# Tuning a minibinder against ThiS

An exposed β-strand poses an awkward chemical problem. Its backbone offers hydrogen bonds to almost any partner strand, so recognition also has to draw on the side chains around it. On the bacterial sulfur carrier protein ThiS, these are a mixture of greasy groups, acids, amides and arginines, and a binder has to cover the nonpolar ones without stranding the polar ones away from water.

The target sequence: MGITPATEEGHMIINGQQEDIATPLSVDELIARKGLNAGRVAVEVNGAIVPRDKRAQTMLSGTDTVEIVTFVQGG

The starting minibinder, 73 residues long: EPPPILTVNVSPLIARKLMAALRKARVFDFTARPDGDGAIVDMPGDLSDDTKRRIFTRVNPGIFEEIKAAIAD

Predicted starting complex, target first:
């Protein structure tokens, strides 16, 4: 056994779509990768809201399902 | 000036939950439309905090506090 497990390419389900994102990564990193405004989103991982003060310590794997709710201010 | 609108971009699953919650709260002046693989839902932006809490708590129990913070900015 000369090979450690490789970093798995993530096949996370994000908003119902499979995404090829390397895991592990934090919820904060996911928001940044998608170019979203961290102050304008709510994030749910596997059915549970991740509060914004817990995003940096909440790590995602390739089996996780993420729902991102993005707010757009209307006039 | 047009009335305030709260717009969310969500998955189709969350859109269905949100629309059901809006109807349960007797908020009928919302729209929903597809946007790529997701959906855009527009709802009145001047709903009371209590009404918004009831609506969003039915989508996910913890989501209202995240939404409240996002809107406050």

In the starting model, the binder's first strand paired with the target's backbone at T70, V72 and G74, while its third helix lay across target I49 and F71. Each candidate was made from the running best and compared with it. All structures and effects on binding described here are computed estimates, untested by experiment.

## Candidate 1: T7I and S11R

Introduced into this binder, T7I and S11R were a predicted setback for binding. On the first strand, isoleucine kept threonine's backbone hydrogen bond and packing with target V72. In the following loop, S11 had rested against target N15 and hydrogen-bonded to target E67. Arginine formed a salt bridge with that glutamate, but binder I14 lost its contact with it. Crowding may have outweighed the charge pairing, though the two mutations were not separated here.

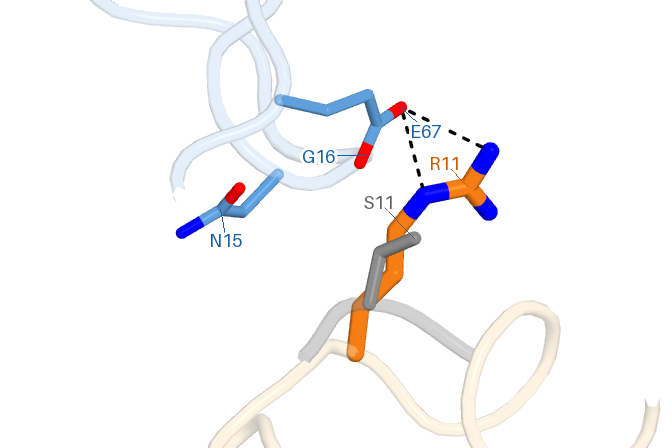
S11R beside target N15, G16 and E67, with the old side chain in gray, the new one in orange and target residues in blue. Dashes in these pictures mark polar contacts in a single prediction; the text goes by what most predictions agree on, which may be fewer bonds.

## Candidate 2: P3H and I5M

For the P3H and I5M variant, expected binding was on par with the running best's. Neither residue at loop position 3 made steady contact with ThiS. On the strand, I5's backbone hydrogen bond to target G74 gave way to a light brush against target Q73 and G74, suggesting some slack at this end of the pairing. The starting design stayed in place.

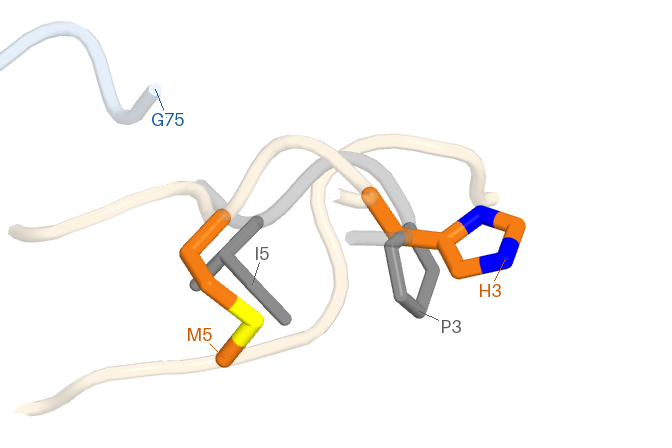
I5M and P3H, shown with target G75.

## Candidate 3: V10A and I63M

As far as binding the target went, V10A with I63M was predicted to be highly beneficial. In the third helix, I63 had touched target I49, and the longer, flexible methionine reached target E44 as well. On the strand, alanine kept valine's contact with target V69, which binder I14 now also met. A smaller residue at one spot and a longer one at the other may have let the surfaces settle together, but neither can take the credit alone. Both were carried forward.

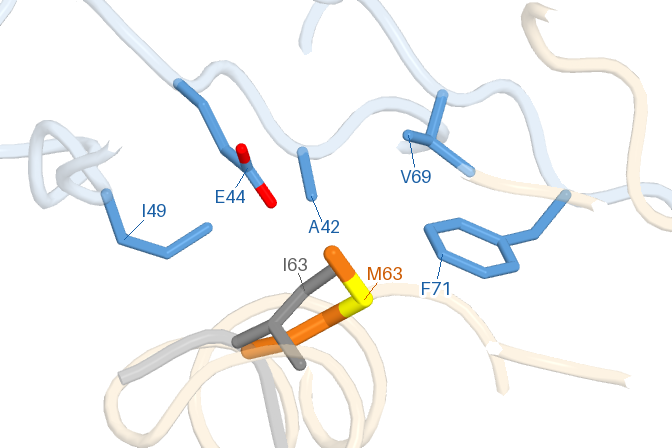
I63M among target A42, E44, I49, V69 and F71.

## Candidate 4: I67M

The modelled affinity of the I67M variant, set against the running best, came out ahead. Both side chains lay against target F71 from the third helix, but with methionine, binder M63 and A70 gained contact with that ring too. Binder E66 gave up its contact with target P51 and its backbone-mediated hydrogen bonds with target R52. Removing isoleucine's branch next to the backbone plausibly helped the helix fit around the ring. M67 joined the running best.

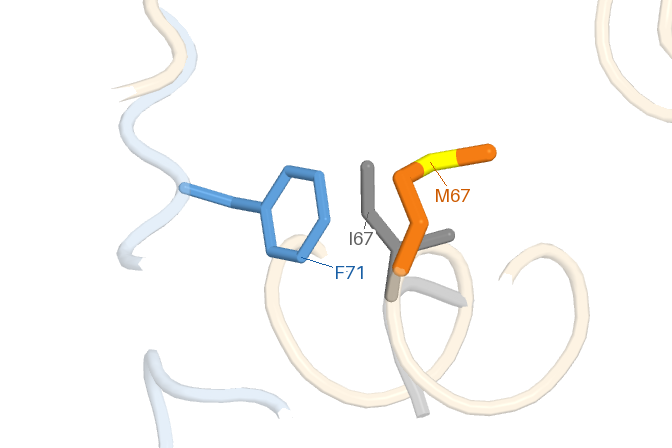
I67M next to target F71.

## Candidate 5: S11N and G45T

Introduced together, S11N and G45T were a large setback for predicted binding. Asparagine preserved serine's contact with target N15 and its hydrogen bond to target E67, while loop position 45 only grazed target Q73 before and after. The contacts do not explain the loss. Extra bulk at 11 or the loss of a flexible glycine could have strained a loop.

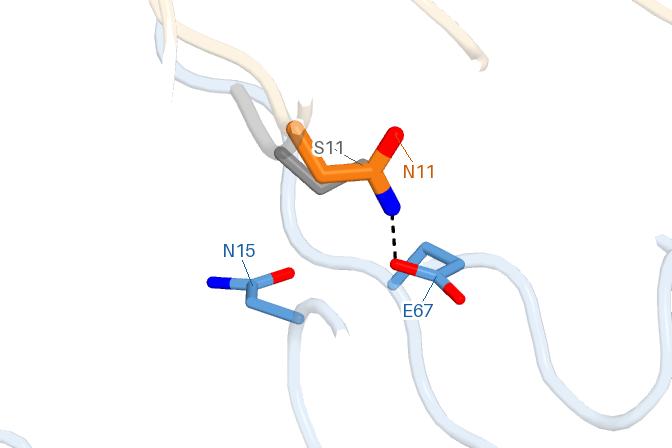
S11N with target N15 and E67.

## Candidate 6: P3Y

For the P3Y variant, binding was expected to match the running best's. Proline and tyrosine alike only skimmed target G75 from the binder's opening loop. An aromatic ring generally needs a surface to lie on, and this one apparently found none. It was not kept.

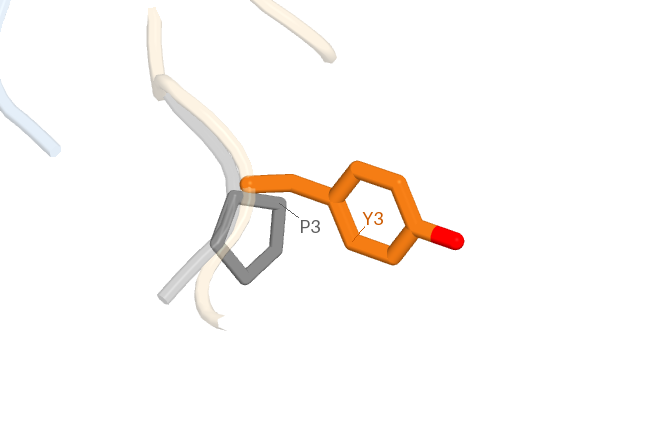
P3Y, with no target residue near enough to be drawn.

## Candidate 7: S11R

As for binding the target, S11R alone was computed to be strongly detrimental. Arginine replaced serine's hydrogen bond to target E67 with a salt bridge and spread across target N15, G16 and E67. Binder D37 even gained a hydrogen bond to target Q17. More contacts did not mean a better fit, perhaps because confining and dehydrating a long, charged side chain in this loop cost more than the salt bridge returned.

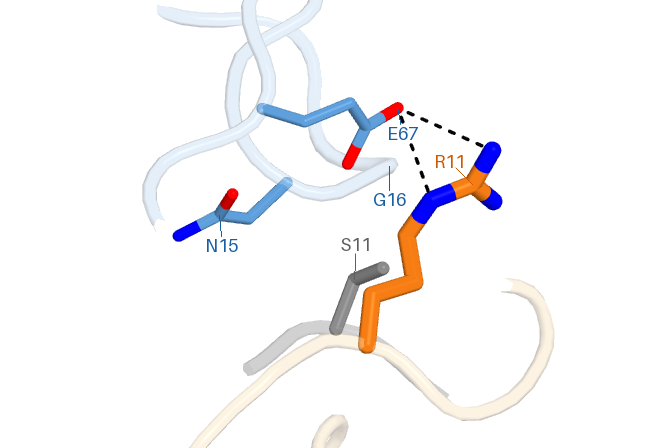
S11R alongside target N15, G16 and E67.

## Candidate 8: E1G and G38N

Set against the running best, the predicted affinity of the E1G and G38N variant came out ahead. Position 1 had no lasting target contact in either form. Neither had G38, on the third strand, but asparagine there formed a hydrogen bond to target N15. Amides can both donate and accept such bonds, making this a plausible source of the gain, although it was not isolated from E1G. Both mutations were carried forward.

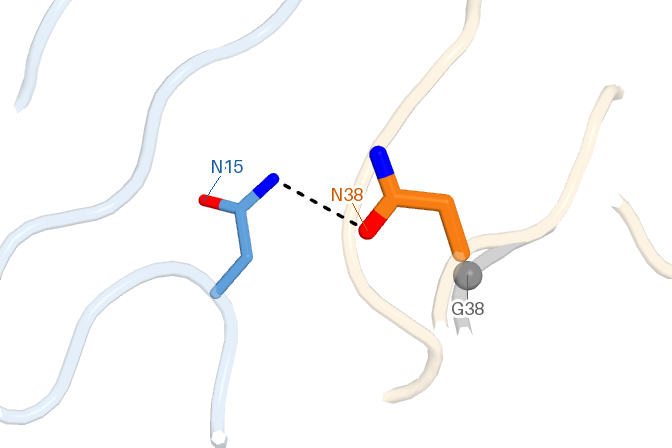
G38N beside target N15.

## Candidate 9: V8Y and A70W

In this binder, V8Y and A70W were a major setback for modelled binding. V8 on the strand and A70 on the third helix had both touched target F71. The aromatic replacements still did, and tyrosine also reached target V69, but position 70 lost its packing and backbone hydrogen bond with target R40.

The strand pairing changed too: binder I5 lost its bond to target G74, and binder T7 gained one to target Q73. Binder F56 came off target F71, and M63 off target E44. Two large rings probably demanded more room than the interface had.

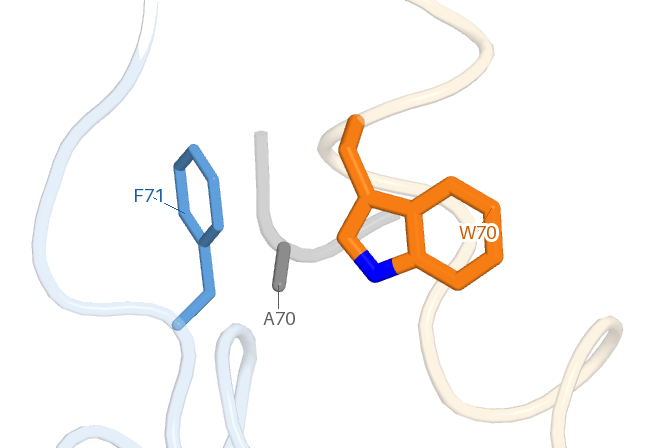
A70W near target F71, with the old binder laid onto the new pose.

## Candidate 10: M67L and A69E

With M67L and A69E, expected binding was level with the running best's. Leucine took over methionine's contact with target F71, though binder L6 lost touch with the ring. Further along the helix, glutamate added a salt bridge to target R52, where alanine had only packed. The effects may have been small or may have cancelled, and the pair was not kept.

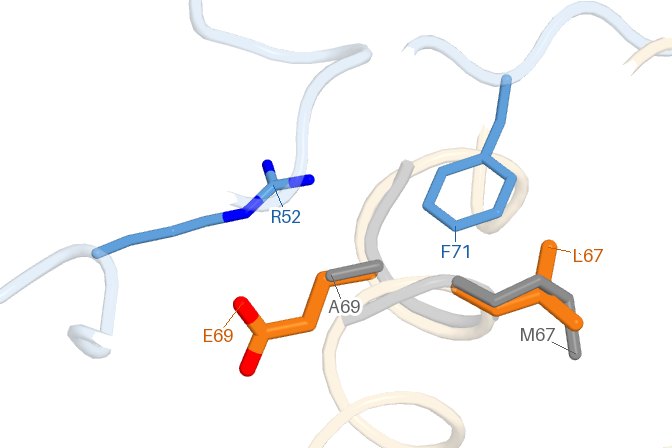
A69E and M67L with target R52 and F71.

## Candidate 11: S11T

For binding to ThiS, S11T was predicted to be detrimental. Threonine retained serine's contacts with target N15 and E67, but binder N38 lost its hydrogen bond to target N15, and binder D37 traded packing for a hydrogen bond at target Q17. One extra methyl group seemed enough to disturb this polar cluster, consistent with the losses in candidates carrying asparagine or arginine here.

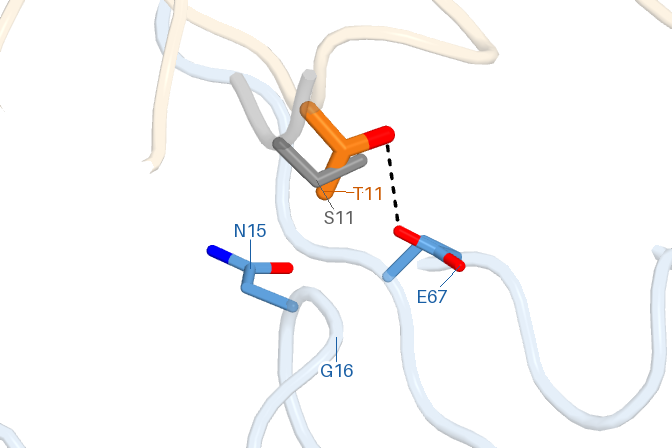
S11T near target N15, G16 and E67.

## Candidate 12: N9E and I71L

The computed affinity of the N9E and I71L variant came out even with the running best. Strand position 9 bonded to target T70 through its backbone, which glutamate did just as asparagine had. At the end of the third helix, leucine kept isoleucine's contact with target Q73 and added target F71, while elsewhere binder I14 slipped off target V69. Neither mutation was adopted.

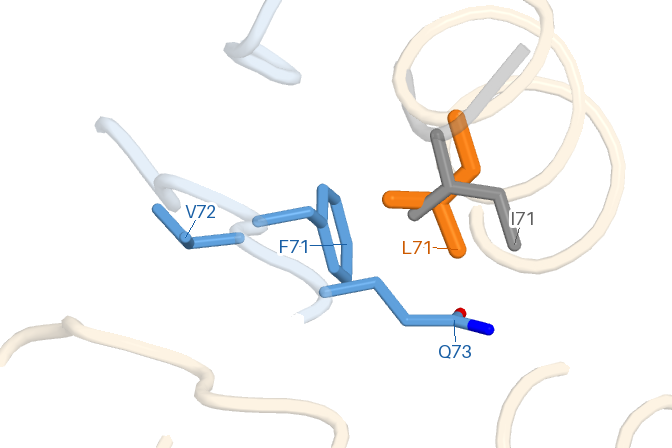
I71L beside target F71, V72 and Q73.

## Candidate 13: I71V and D73Q

Introduced into the running best, I71V and D73Q were a neutral change for predicted binding. The shorter valine still reached target Q73. At the binder's last position, aspartate had had no steady partner, whereas glutamine leaned on target G39. Such a contact at the rim probably buried too little surface to matter, and the running best stood.

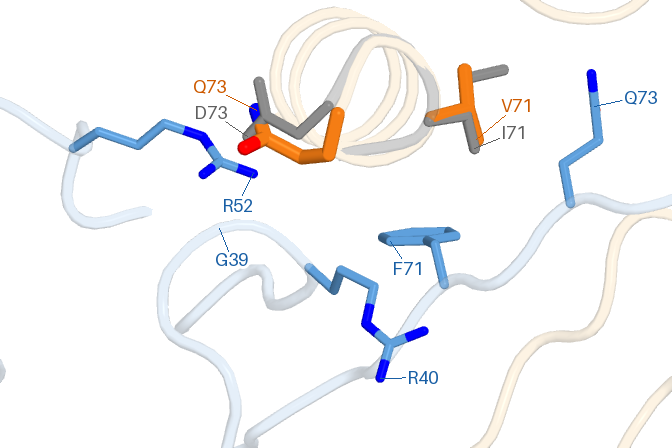
Binder mutations I71V and D73Q with target G39, R40, R52, F71 and Q73.

## Candidate 14: A10L and M67W

For the A10L and M67W variant, binding was expected to be weaker than the running best's. Leucine still met target V69, and tryptophan extended from target F71 to G75. Their neighbors rearranged, however: binder L6 lost target F71, I14 lost target V69, and M63 exchanged target E44 for A42 and V69. Added bulk seems to have disrupted the shared packing, though either mutation could have been responsible.

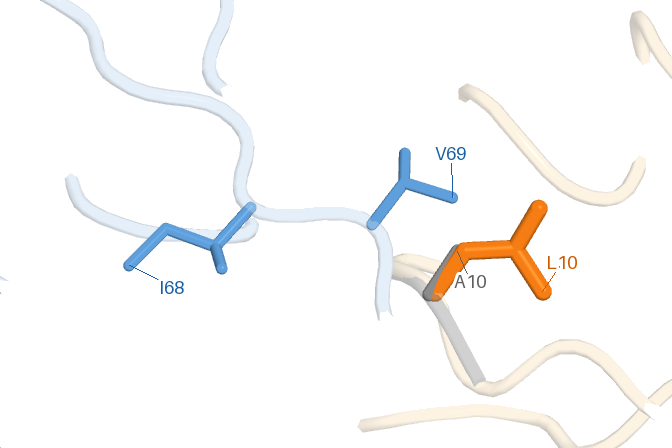
A10L next to target I68 and V69.

## Candidate 15: N9E and L13R

As far as modelled binding went, N9E with L13R was neutral. Position 9 again kept its backbone bond to target T70. In the first helix, L13 had hardly reached target E67, while arginine made a salt bridge with it. Water competes well for charged groups at an interface's edge, which may be why no advantage followed. The pair was set aside.

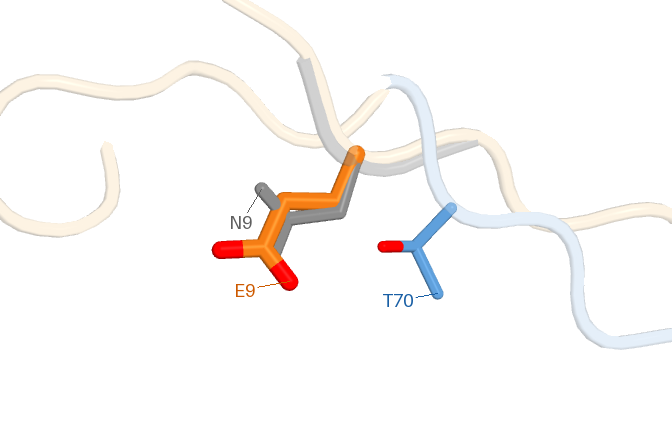
N9E with target T70.

## Candidate 16: L13I and D73H

Against the running best, the predicted affinity of the L13I and D73H variant came out even. Isoleucine gave up leucine's faint touch on target E67, histidine brought the previously unengaged tail against target G39, and binder I14 lost target V69. These shifts apparently added up to little, and neither mutation was retained.

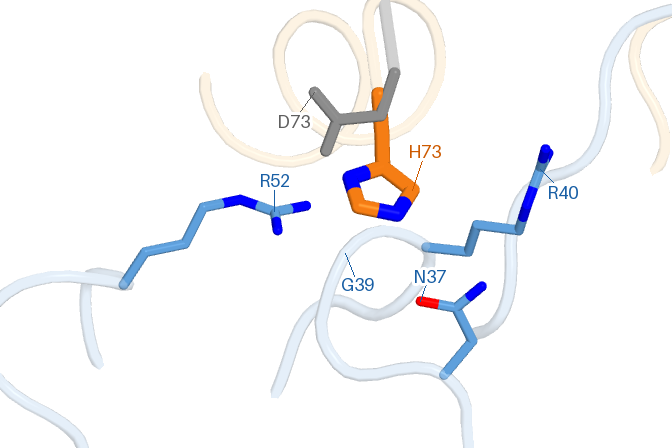
D73H near target N37, G39, R40 and R52.

## Candidate 17: I5S and A69Q

Placed in this binder, I5S and A69Q were a neutral change for computed binding. Serine maintained the backbone bond to target G74, suggesting that position 5 did not need a greasy side chain. Glutamine added hydrogen bonds to alanine's packing on target R52, but binder E66 lost its salt bridge to the same arginine. One polar partner seems to have replaced another, and the running best was unchanged.

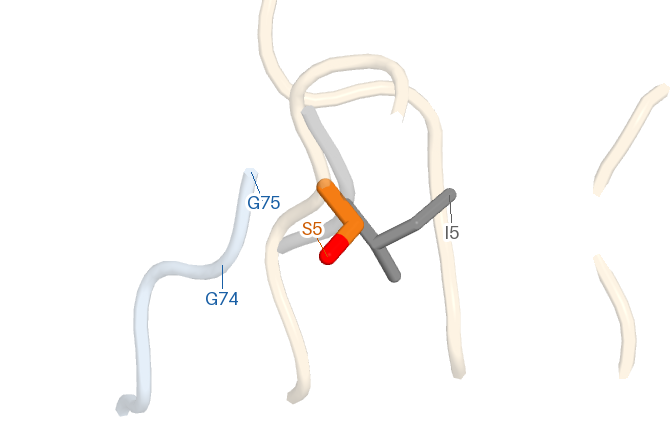
I5S beside target G74 and G75.

## Candidate 18: G1D and D73Q

For G1D with D73Q, expected binding was about the same as the running best's. Position 1 still found no steady partner. The terminal glutamine lay against target G39 and R40, contacts that aspartate had lacked, and binder E66 gained a backbone hydrogen bond to target R52. The chain ends again looked tolerant, and the pair was not carried forward.

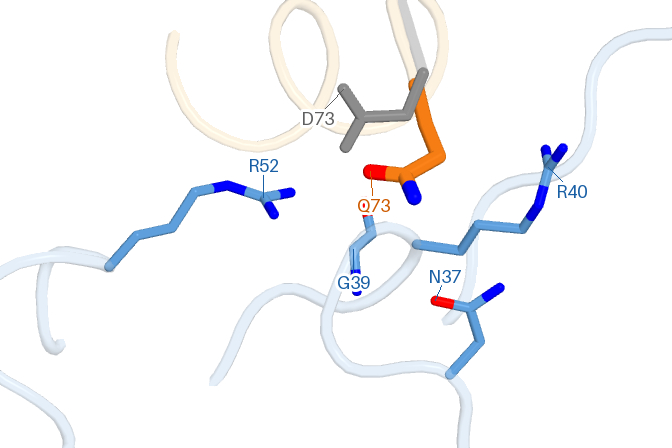
D73Q with target N37, G39, R40 and R52.

## Candidate 19: I71L

Where binding the target was concerned, I71L alone was predicted to be neutral. Isoleucine had touched only target Q73, while leucine also met target F71 and V72. The wider contact at the helix end may have been too shallow to help, and isoleucine stayed.

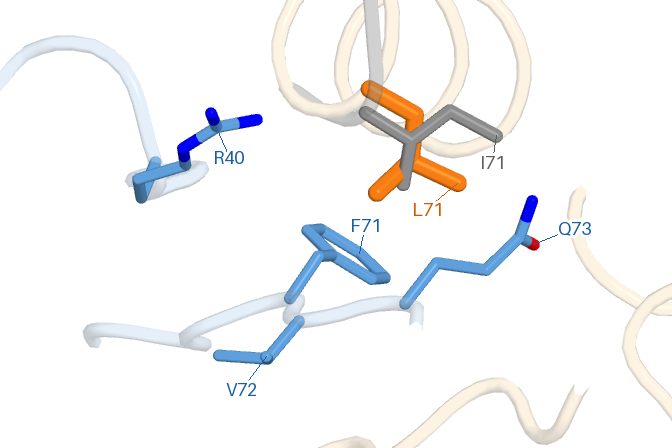
I71L among target R40, F71, V72 and Q73.

## The overall best: E1G, V10A, G38N, I63M and I67M

The overall best was candidate 8, whose five accumulated mutations gave far better predicted binding than the start, with a confidently modelled interface.

Its sequence: GPPPILTVNASPLIARKLMAALRKARVFDFTARPDGDNAIVDMPGDLSDDTKRRIFTRVNPGMFEEMKAAIAD

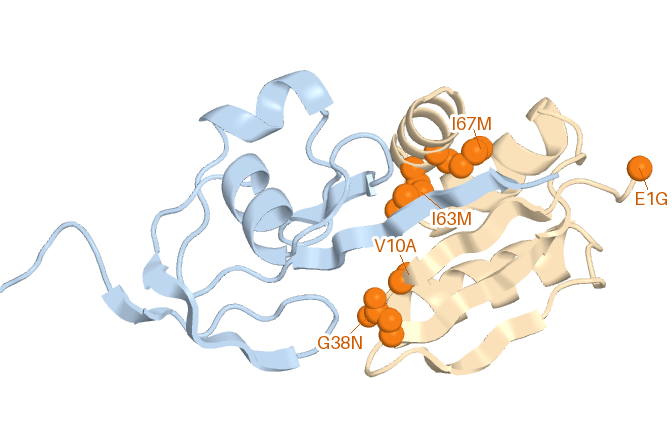
The whole final complex, with the target in pale blue, the binder in pale orange and side chains that differ from the start as orange spheres.

## What ThiS wants from a binder

The predictions favored a paired strand with closely fitted nonpolar packing beside it. Binder positions 5, 7 and 9 bonded to target G74, V72 and T70 through the backbone, and 5 and 9 tolerated other side chains. Target F71 was surrounded by binder L6, V8, F56, M63, M67 and A70. The preferred combination had methionine at 63, methionine or possibly leucine at 67, and small residues at 8, 10 and 70.

Around that core, the models favored compact polar groups: serine at 11 for target E67, and asparagine at 38 for target N15. Binder N60 hydrogen-bonded to target E44 and G47, and binder E66 paired with target R52 and R55, although neither position was varied.

The predictions argued against enlarging S11, even to gain a salt bridge, and against the bulky pairs tried at 8 and 70 or at 10 and 67. Candidates with extra contacts at 13, 69, 71 or 73 brought no expected gain, so the fit around target F71, V69 and N15 appeared to matter more than added contacts at the rim.